# Designing a nanobody against glycine cleavage system H protein

Target, glycine cleavage system H protein: MEKDLKFTTSHEWVRDNGDGTVTVGISDHAQGLLGDVVFVDLPEVDDEVTTGEGFSLVESVKAASDIYSPVTGVIVEINEELEDSPELVNEEPYESGWIARIKLSDSSELESLIPSDTYLESLDEE

Starting nanobody, numbered sequentially along the chain: QVQLQESGGGLVQAGGSLRLSCAASGSIRGISRADWDRQAPGKQRELVATITSSGSTNYADSVKGRFTISRDNAKNTVYLQMNSLKPEDTAVYYCNAIIVLRSGRKNYYWGQGTQVTVSS

Folding the sequences together gives this model.
């Protein structure tokens, strides 16, 4: 897991791509809670999203969970590989298991996200 | 192959004007939405202006009243008119767009950037 990843309290991760876009997925902790993922309801390119808004859904053999946007912006890319290989969310949550790329409307929103060290500490307390 | 190409950058005196162009080429239906970013040396990339398919616009506070984004759908081109330029506007300016391909598929594209230098 990259040290520069940021997190939400709902277990989404954010990678700042450095070009005004971010990549978003669910954490290793989140995929473990869900179990075997069988379906990802991906958003569409050009969709607008607002921080805290559900924009995607992950379905496992035992549960379904909304994925909430950590930022406000526009979807510019989606991981279409998850249509045929949703298990990548379990197998490579921080790599091939990414969900969407978002062009930020306000890059300052990244400052209110949870640093990786703080996020990992919060999991130990729960 | 779909490409975005910026042009119109250069050196200008403070108080002057420049017009940037961003032309989309290839087998496309058109531009859905576009924006201009800029990046000065040692600084983070900054969103400058956006324009939607309906023509709605938004601007960074630092450029409001001085910069105007517009589009010509017949030419698949987006413009940034920059007036009352200041030395702090010096940066590489990037065009980005979501382009609708002839298939109807929407993809995100970006240009190489064009340098704007404003001398005092």
């Amino acid at each position: 897991m990259e040290k520069d990843l940021k997190f939400t309290t709902s277990h989404e991760w954010v990678r700042d791509n450095g070009d005004g876009t971010v990549t978003v997925g669910i954490s290793d902790h989140a995929q473990g809670l869900l179990g075997d993922v069988v379906f990802v309801d991906l958003p569409e390119v050009d969709d607008e999203v607002t921080t805290g808004e559900g924009f995607s859904l992950v379905e496992s053999v035992k549960a379904a969970s909304d994925i909430y946007s950590p930022v406000t912006g526009v979807i510019v890319e989606i991981n279409e590989e998850l249509e045929d290989s949703p298990e990548l969310v379990n197998e490579e949550p921080y790599e091939s298991g990414w969900i969407a790329r978002i062009k930020l409307s306000d890059s300052s929103e990244l400052e209110s996200l949870i640093p990786s060290d703080t996020y990992l500490e919060s999991l130990d307390e729960e | 192959q779909v490409q975005l190409q910026e042009s119109g950058g250069g050196l200008v005196q403070a108080g002057g004007s420049l017009r940037l162009s961003c032309a989309a080429s290839g087998s496309i239906r058109g531009i859905s939405r576009a924006d201009w970013d800029r990046q000065a040396p040692g600084k983070q990339r900054e969103l400058v202006a956006t324009i939607t398919s309906s023509g709605s616009t938004n601007y960074a506070d630092s450029v409001k009243g001085r910069f105007t984004i517009s589009r010509d759908n017949a030419k698949n081109t987006v413009y940034l008119q920059m007036n009352s330029l200041k030395p702090e506007d010096t940066a590489v300016y990037y065009c980005n767009a979501i382009i609708v391909l002839r298939s109807g598929r929407k993809n995100y594209y970006w240009g190489q950037g064009t340098q704007v230098t404003v001398s005092s």

All structures and binding effects here are computed estimates, untested by experiment.

## Ser32→Glu, Asp35→Gln, Lys106→Val

What follows from changing CDR1 and CDR3 together?

Prediction: The variant scores far below the starting template and has no reliable pose. In the template, Ser32 hydrogen-bonds to target Asp46, Lys106 forms a salt bridge with it, and Asp35 pairs with target Lys103. The substitutions remove complementary charges and may put an acid beside Asp46.

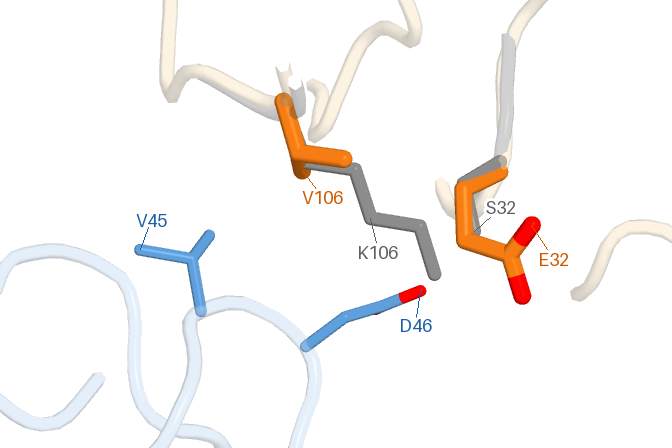
Lys106→Val and Ser32→Glu, overlaid on the template pose near target Val45 and Asp46, with old side chains gray, new ones orange and target residues blue. In every panel, a dashed line is a polar contact in that particular model; the discussion ignores those that don't recur across predictions.

## Asp35→Glu, Ile98→Leu

How much do two conservative substitutions matter?

Prediction: They greatly destabilize the complex, leaving its geometry uncertain. The template's Ile98, in CDR3, packs against target Val45 and Asp46. Charge and hydrophobicity are preserved, so side-chain length or branching may be responsible.

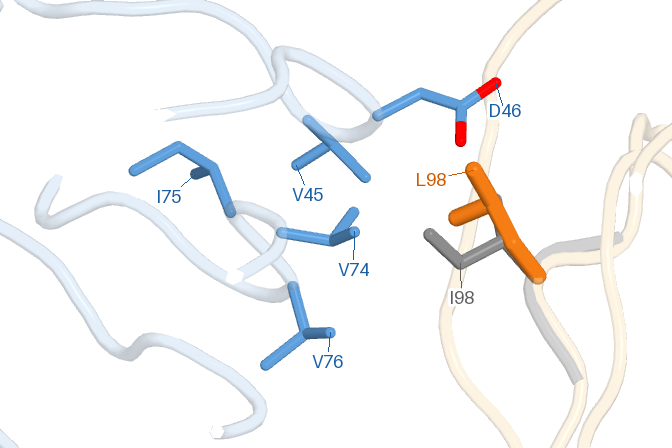
Ile98→Leu, overlaid on the template pose near target Val45, Asp46 and Val74.

## Asn107→Glu, Tyr108→Leu

What do an acid and a smaller hydrophobe do in CDR3?

Prediction: Together they boost binding, and this variant becomes the template. Leu108 packs on target Val76 as tyrosine did, while framework Trp110 gains contact with target Lys103. Position 107 has no steady partner before or after, and neither substitution can be credited alone.

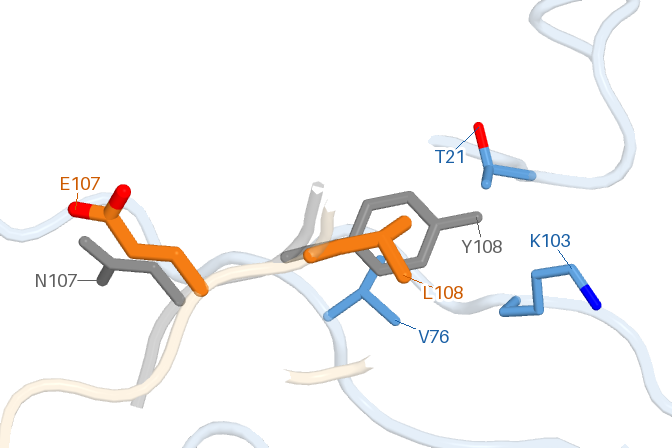
Tyr108→Leu and Asn107→Glu, with target Thr21, Val76 and Lys103.

## Arg33→Met, Asp35→Glu

How does CDR1 respond to methionine and a longer acid?

Prediction: Binding diminishes sharply. Met33 keeps arginine's packing on target Val74 but loses its salt bridges to target Asp46 and Glu48. Glu35 still pairs with target Lys103 and adds packing there, making the missing positive charge the likelier cause.

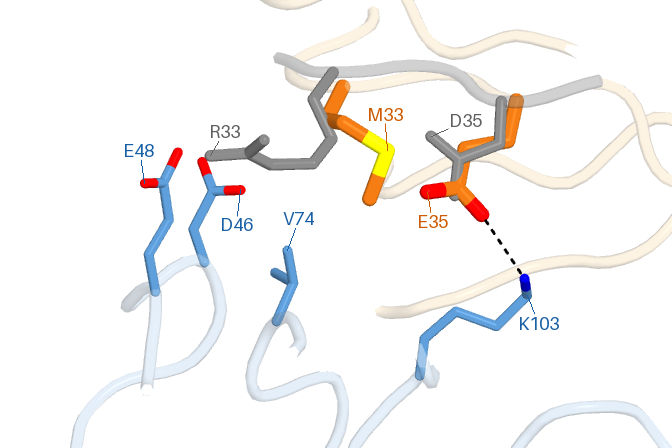
Arg33→Met and Asp35→Glu, with target Asp46, Glu48, Val74 and Lys103.

## Ser32→Asn, Arg33→Leu

What about an amide beside a hydrophobe in CDR1?

Prediction: This pair scores far below the template. Asn32 keeps the hydrogen bond to target Asp46 and adds packing. Leu33 reaches target Val74 but cannot form salt bridges, again suggesting that arginine's hydrocarbon stem does only part of its job.

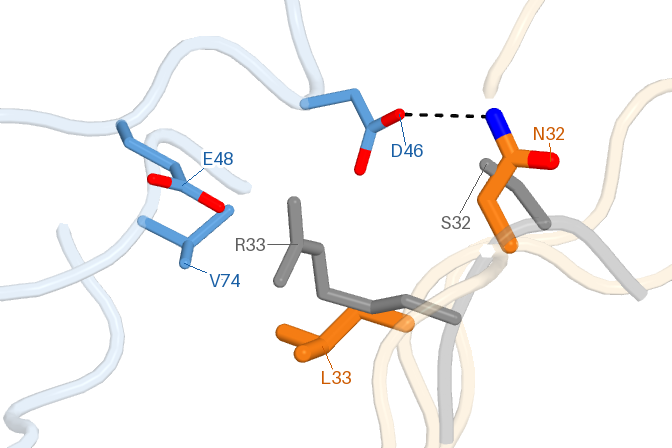
Arg33→Leu and Ser32→Asn, with target Asp46, Glu48 and Val74.

## Ser54→Asp, Leu108→Tyr

What happens when CDR2 gains an acid and tyrosine returns to CDR3?

Prediction: The complex is strongly destabilized. Tyr108 packs on target Thr21 as well as Val76, while Trp110 loses target Lys103. Position 54 has no steady contact either way, so the contacts hardly explain so large a drop.

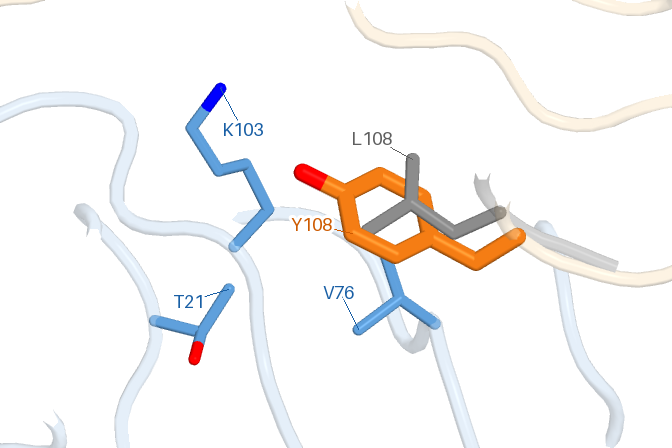
Leu108→Tyr, with target Thr21, Val76 and Lys103.

## Ile98→Pro, Arg105→Asp

How does CDR3 take a proline and a charge reversal?

Prediction: Binding diminishes greatly, and no dependable pose emerges. The template's Arg105 forms a salt bridge with target Glu80, which aspartate would repel. Proline may also distort the backbone where Ile98 meets target Val45 and Asp46.

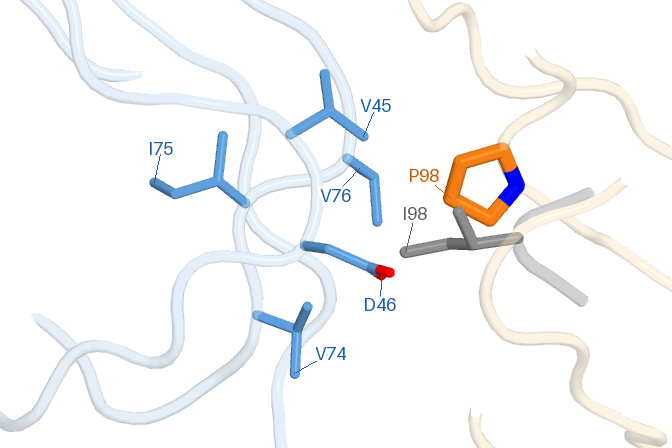
Ile98→Pro, with target Val45, Asp46 and Val74.

## Ser32→Asp, Arg33→Thr, Arg105→Leu

What comes of trading two arginines and adding an acid?

Prediction: The variant scores far below the template, its placement unresolved. The arginines that paired with target Asp46, Glu48 and Glu80 are gone, and Asp32 could add repulsion near target Asp46.

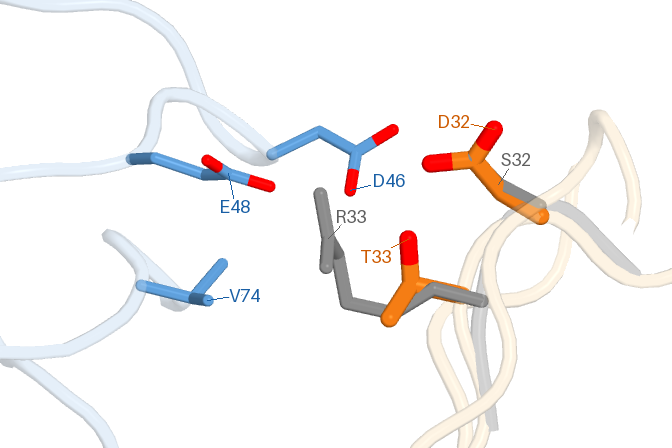
Arg33→Thr and Ser32→Asp, overlaid on the template pose near target Asp46, Glu48 and Val74.

## Ser32→Tyr, Arg33→Ser, Lys106→Arg

What if arginine leaves CDR1 and appears in CDR3?

Prediction: These substitutions severely destabilize the complex, and its pose is uncertain. Arg106 retains a charge suited to target Asp46, but Ser33 cannot replace the lost salt bridges, and tyrosine may crowd the spot where Ser32 made its hydrogen bond.

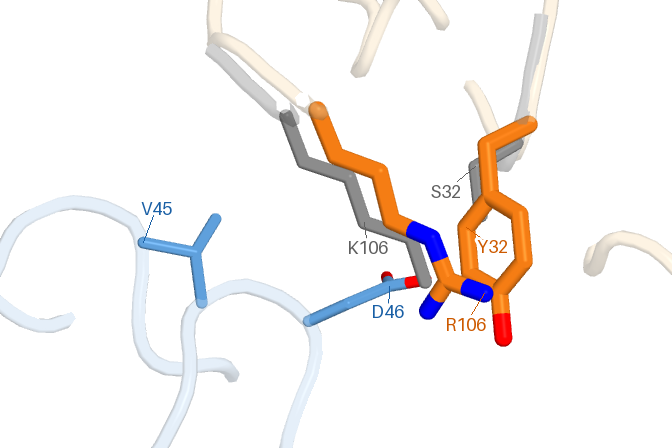
Lys106→Arg and Ser32→Tyr, overlaid on the template pose near target Val45 and Asp46.

## Arg33→Tyr, Arg105→His, Leu108→Ile

How do rings compare with arginines, alongside a leucine isomer?

Prediction: This combination scores far below the template. Tyr33 and Ile108 keep the packing on target Val74 and Val76, but the salt bridges from positions 33 and 105 vanish. Framework Leu47 and Trp110 also lose target Ser105 and Lys103, respectively. A new hydrogen bond from binder Asn96 to target Lys103 apparently cannot compensate.

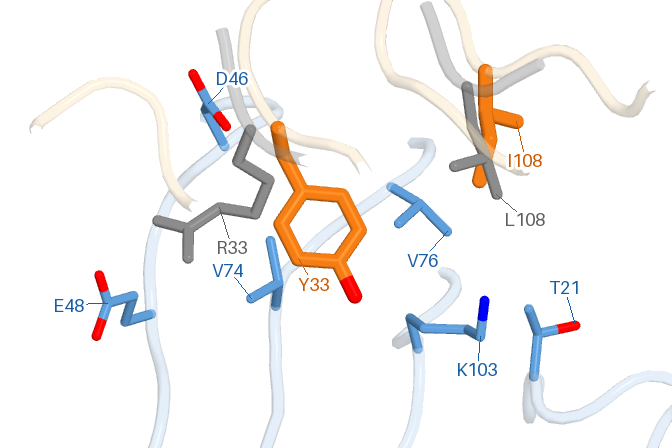
Arg33→Tyr and Leu108→Ile, with target Asp46, Glu48, Val74 and Val76.

## Arg29→Ser, Val100→Arg, Lys106→Ser

Does it matter where the loops carry positive charge?

Prediction: Binding diminishes, though less drastically. Positions 29 and 100 have no steady contacts before or after. Ser106 still touches target Val45 but loses lysine's packing and salt bridge with target Asp46, the likeliest cost.

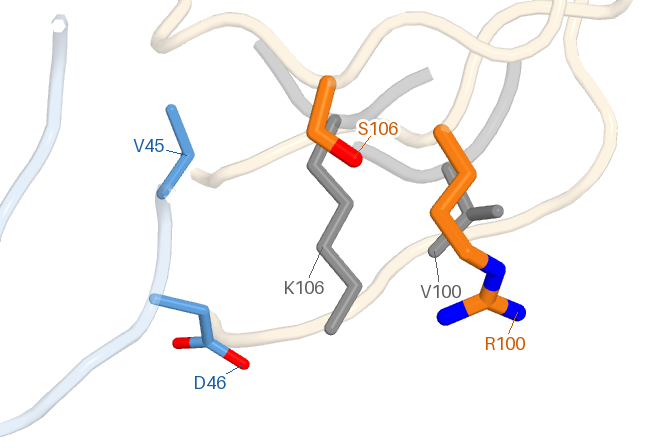
Lys106→Ser and Val100→Arg, with target Val45 and Asp46.

## Asp35→Arg, Ile98→Val, Arg105→Thr

What results from a CDR1 charge reversal and two smaller CDR3 residues?

Prediction: The complex is greatly destabilized, with no trustworthy pose. Arg35 would face the like charge of target Lys103, Thr105 cannot form a salt bridge to target Glu80, and Val98 offers less packing surface.

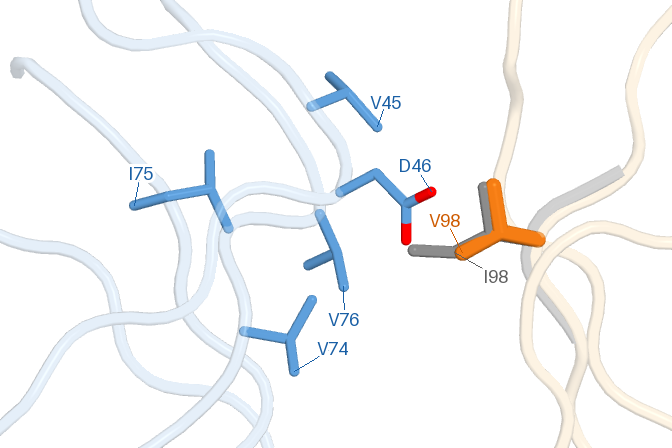
Ile98→Val, overlaid on the template pose near target Val45, Asp46 and Val74.

## Asp35→Val, Asn96→Pro, Leu108→Tyr

How do valine in CDR1 and proline and tyrosine in CDR3 fare?

Prediction: They score far below the template and cannot be placed reliably. Valine removes Asp35's charge pairing with target Lys103. Asn96 only grazes that lysine, but proline could disturb the base of CDR3.

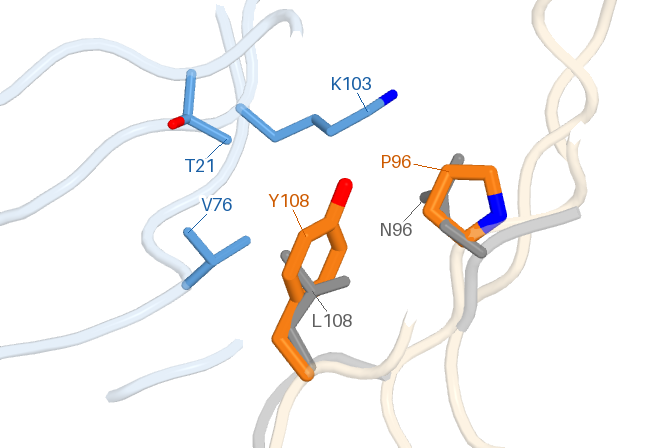
Leu108→Tyr and Asn96→Pro, overlaid on the template pose near target Thr21, Val76 and Lys103.

## Val100→Ile, Arg105→Lys, Leu108→Tyr

What do two like-for-like swaps do alongside tyrosine?

Prediction: Binding is essentially unchanged, and the template stays. Lys105 preserves the salt bridge to target Glu80, and position 100 still lacks a steady partner. Tyr108 again adds target Thr21 while Trp110 loses target Lys103. Its tolerance here casts suspicion on Ser54→Asp in the earlier pair, perhaps through long-range repulsion from this acidic target.

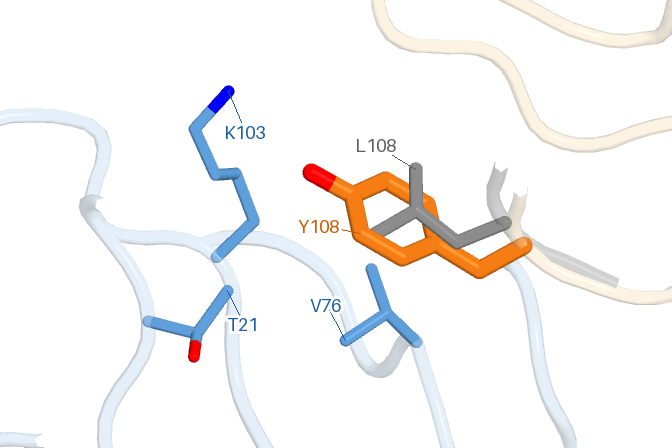
Leu108→Tyr, with target Thr21, Val76 and Lys103.

## Ser32→Pro, Arg33→Tyr, Asp35→Asn

What is the effect of three uncharged replacements in CDR1?

Prediction: Binding diminishes steeply, and the pose is in doubt. Proline lacks the hydroxyl that Ser32 offered target Asp46. Tyr33 and Asn35 cannot supply the charges that matched target Asp46, Glu48 and Lys103.

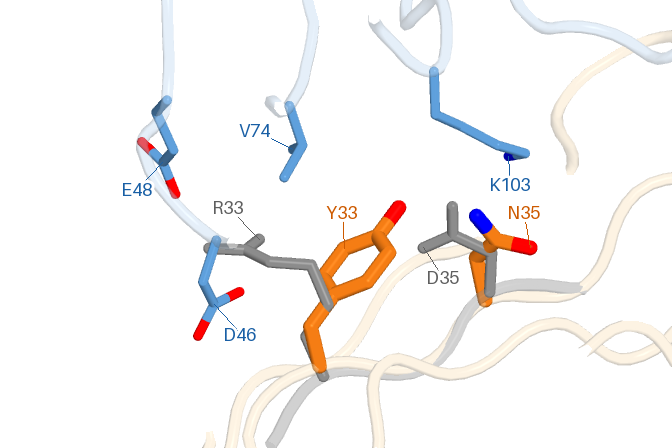
Arg33→Tyr and Asp35→Asn, overlaid on the template pose near target Asp46, Glu48, Val74 and Lys103.

## Asn96→Ser, Ser103→Gly, Leu108→Phe

Where do two smaller residues and a phenyl ring take CDR3?

Prediction: They stabilize the complex, and this variant becomes the template. Phe108 extends leucine's packing from target Val76 to Lys103, plausibly using the lysine's hydrocarbon stem, and Asp35 now packs there too. Ser96 only brushes that lysine, and binder position 103 remains without steady contact. The ring is an appealing explanation, but it is not tested alone.

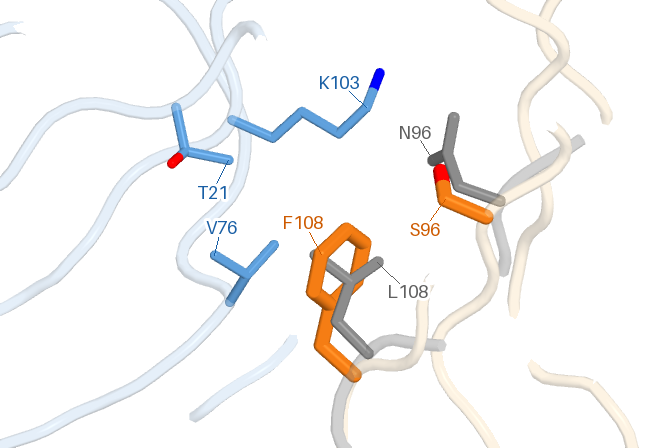
Leu108→Phe and Asn96→Ser, with target Thr21, Val76 and Lys103.

## Ser96→Tyr, Arg105→Tyr

What do two tyrosines bring to CDR3?

Prediction: The variant scores far below the template. Tyr96 packs on target Lys103, Tyr96 and framework Arg45 hydrogen-bond to the backbone of target Asp19, and Phe108 reaches target Thr21. However, Tyr105 loses target Glu80, Asp35 loses its packing on target Lys103, and Trp110 loses target Asp19 and Lys103. These losses seem to outweigh the new contacts.

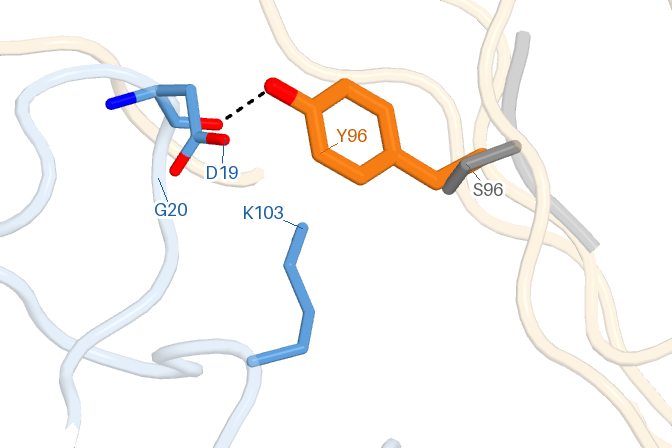
Ser96→Tyr, with target Asp19, Gly20 and Lys103.

## Asp35→Ser, Arg105→Tyr, Phe108→Arg

What happens with serine in CDR1 and an arginine relocated within CDR3?

Prediction: The complex is heavily destabilized, with no credible pose. Ser35 and Tyr105 give up the charges matching target Lys103 and Glu80. Arg108 would put a positive charge where phenylalanine packed on target Val76 and Lys103.

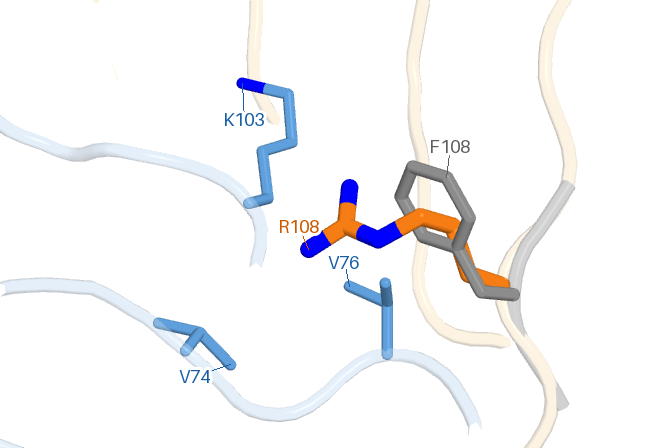
Phe108→Arg, overlaid on the template pose near target Val74, Val76 and Lys103.

## What this target wants

The best design carries Asn96→Ser, Ser103→Gly, Asn107→Glu and Tyr108→Phe. It scores far above the start, with a confidently modeled interface.

Final nanobody: QVQLQESGGGLVQAGGSLRLSCAASGSIRGISRADWDRQAPGKQRELVATITSSGSTNYADSVKGRFTISRDNAKNTVYLQMNSLKPEDTAVYYCSAIIVLRGGRKEFYWGQGTQVTVSS

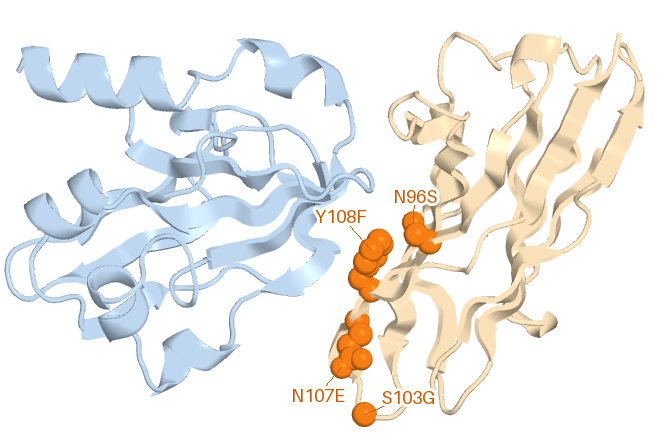
The final complex, with the target pale blue, the binder pale orange and side chains that differ from the start as orange spheres.

The predictions favor matched charges. Binder Arg33 and Lys106, with Ser32's hydrogen bond, serve the target's acidic patch at Asp46 and Glu48. Arginine or lysine at binder position 105 pairs with target Glu80, while binder Asp35 and Asp37 pair with target Lys103.

Packing completes the modeled interface: Ile98 on target Val45 and Asp46, and a hydrophobic residue at 108, phenylalanine in the best design, on target Val76. Framework Arg45, Leu47 and Trp110 rest against target Asp19, Ser105 and Lys103.

Because substitutions come in groups, individual roles remain inferences. Still, the predictions argue against neutralizing or reversing the paired charges, putting acids near target Asp46, introducing prolines at the interface, or trading a salt bridge for extra packing.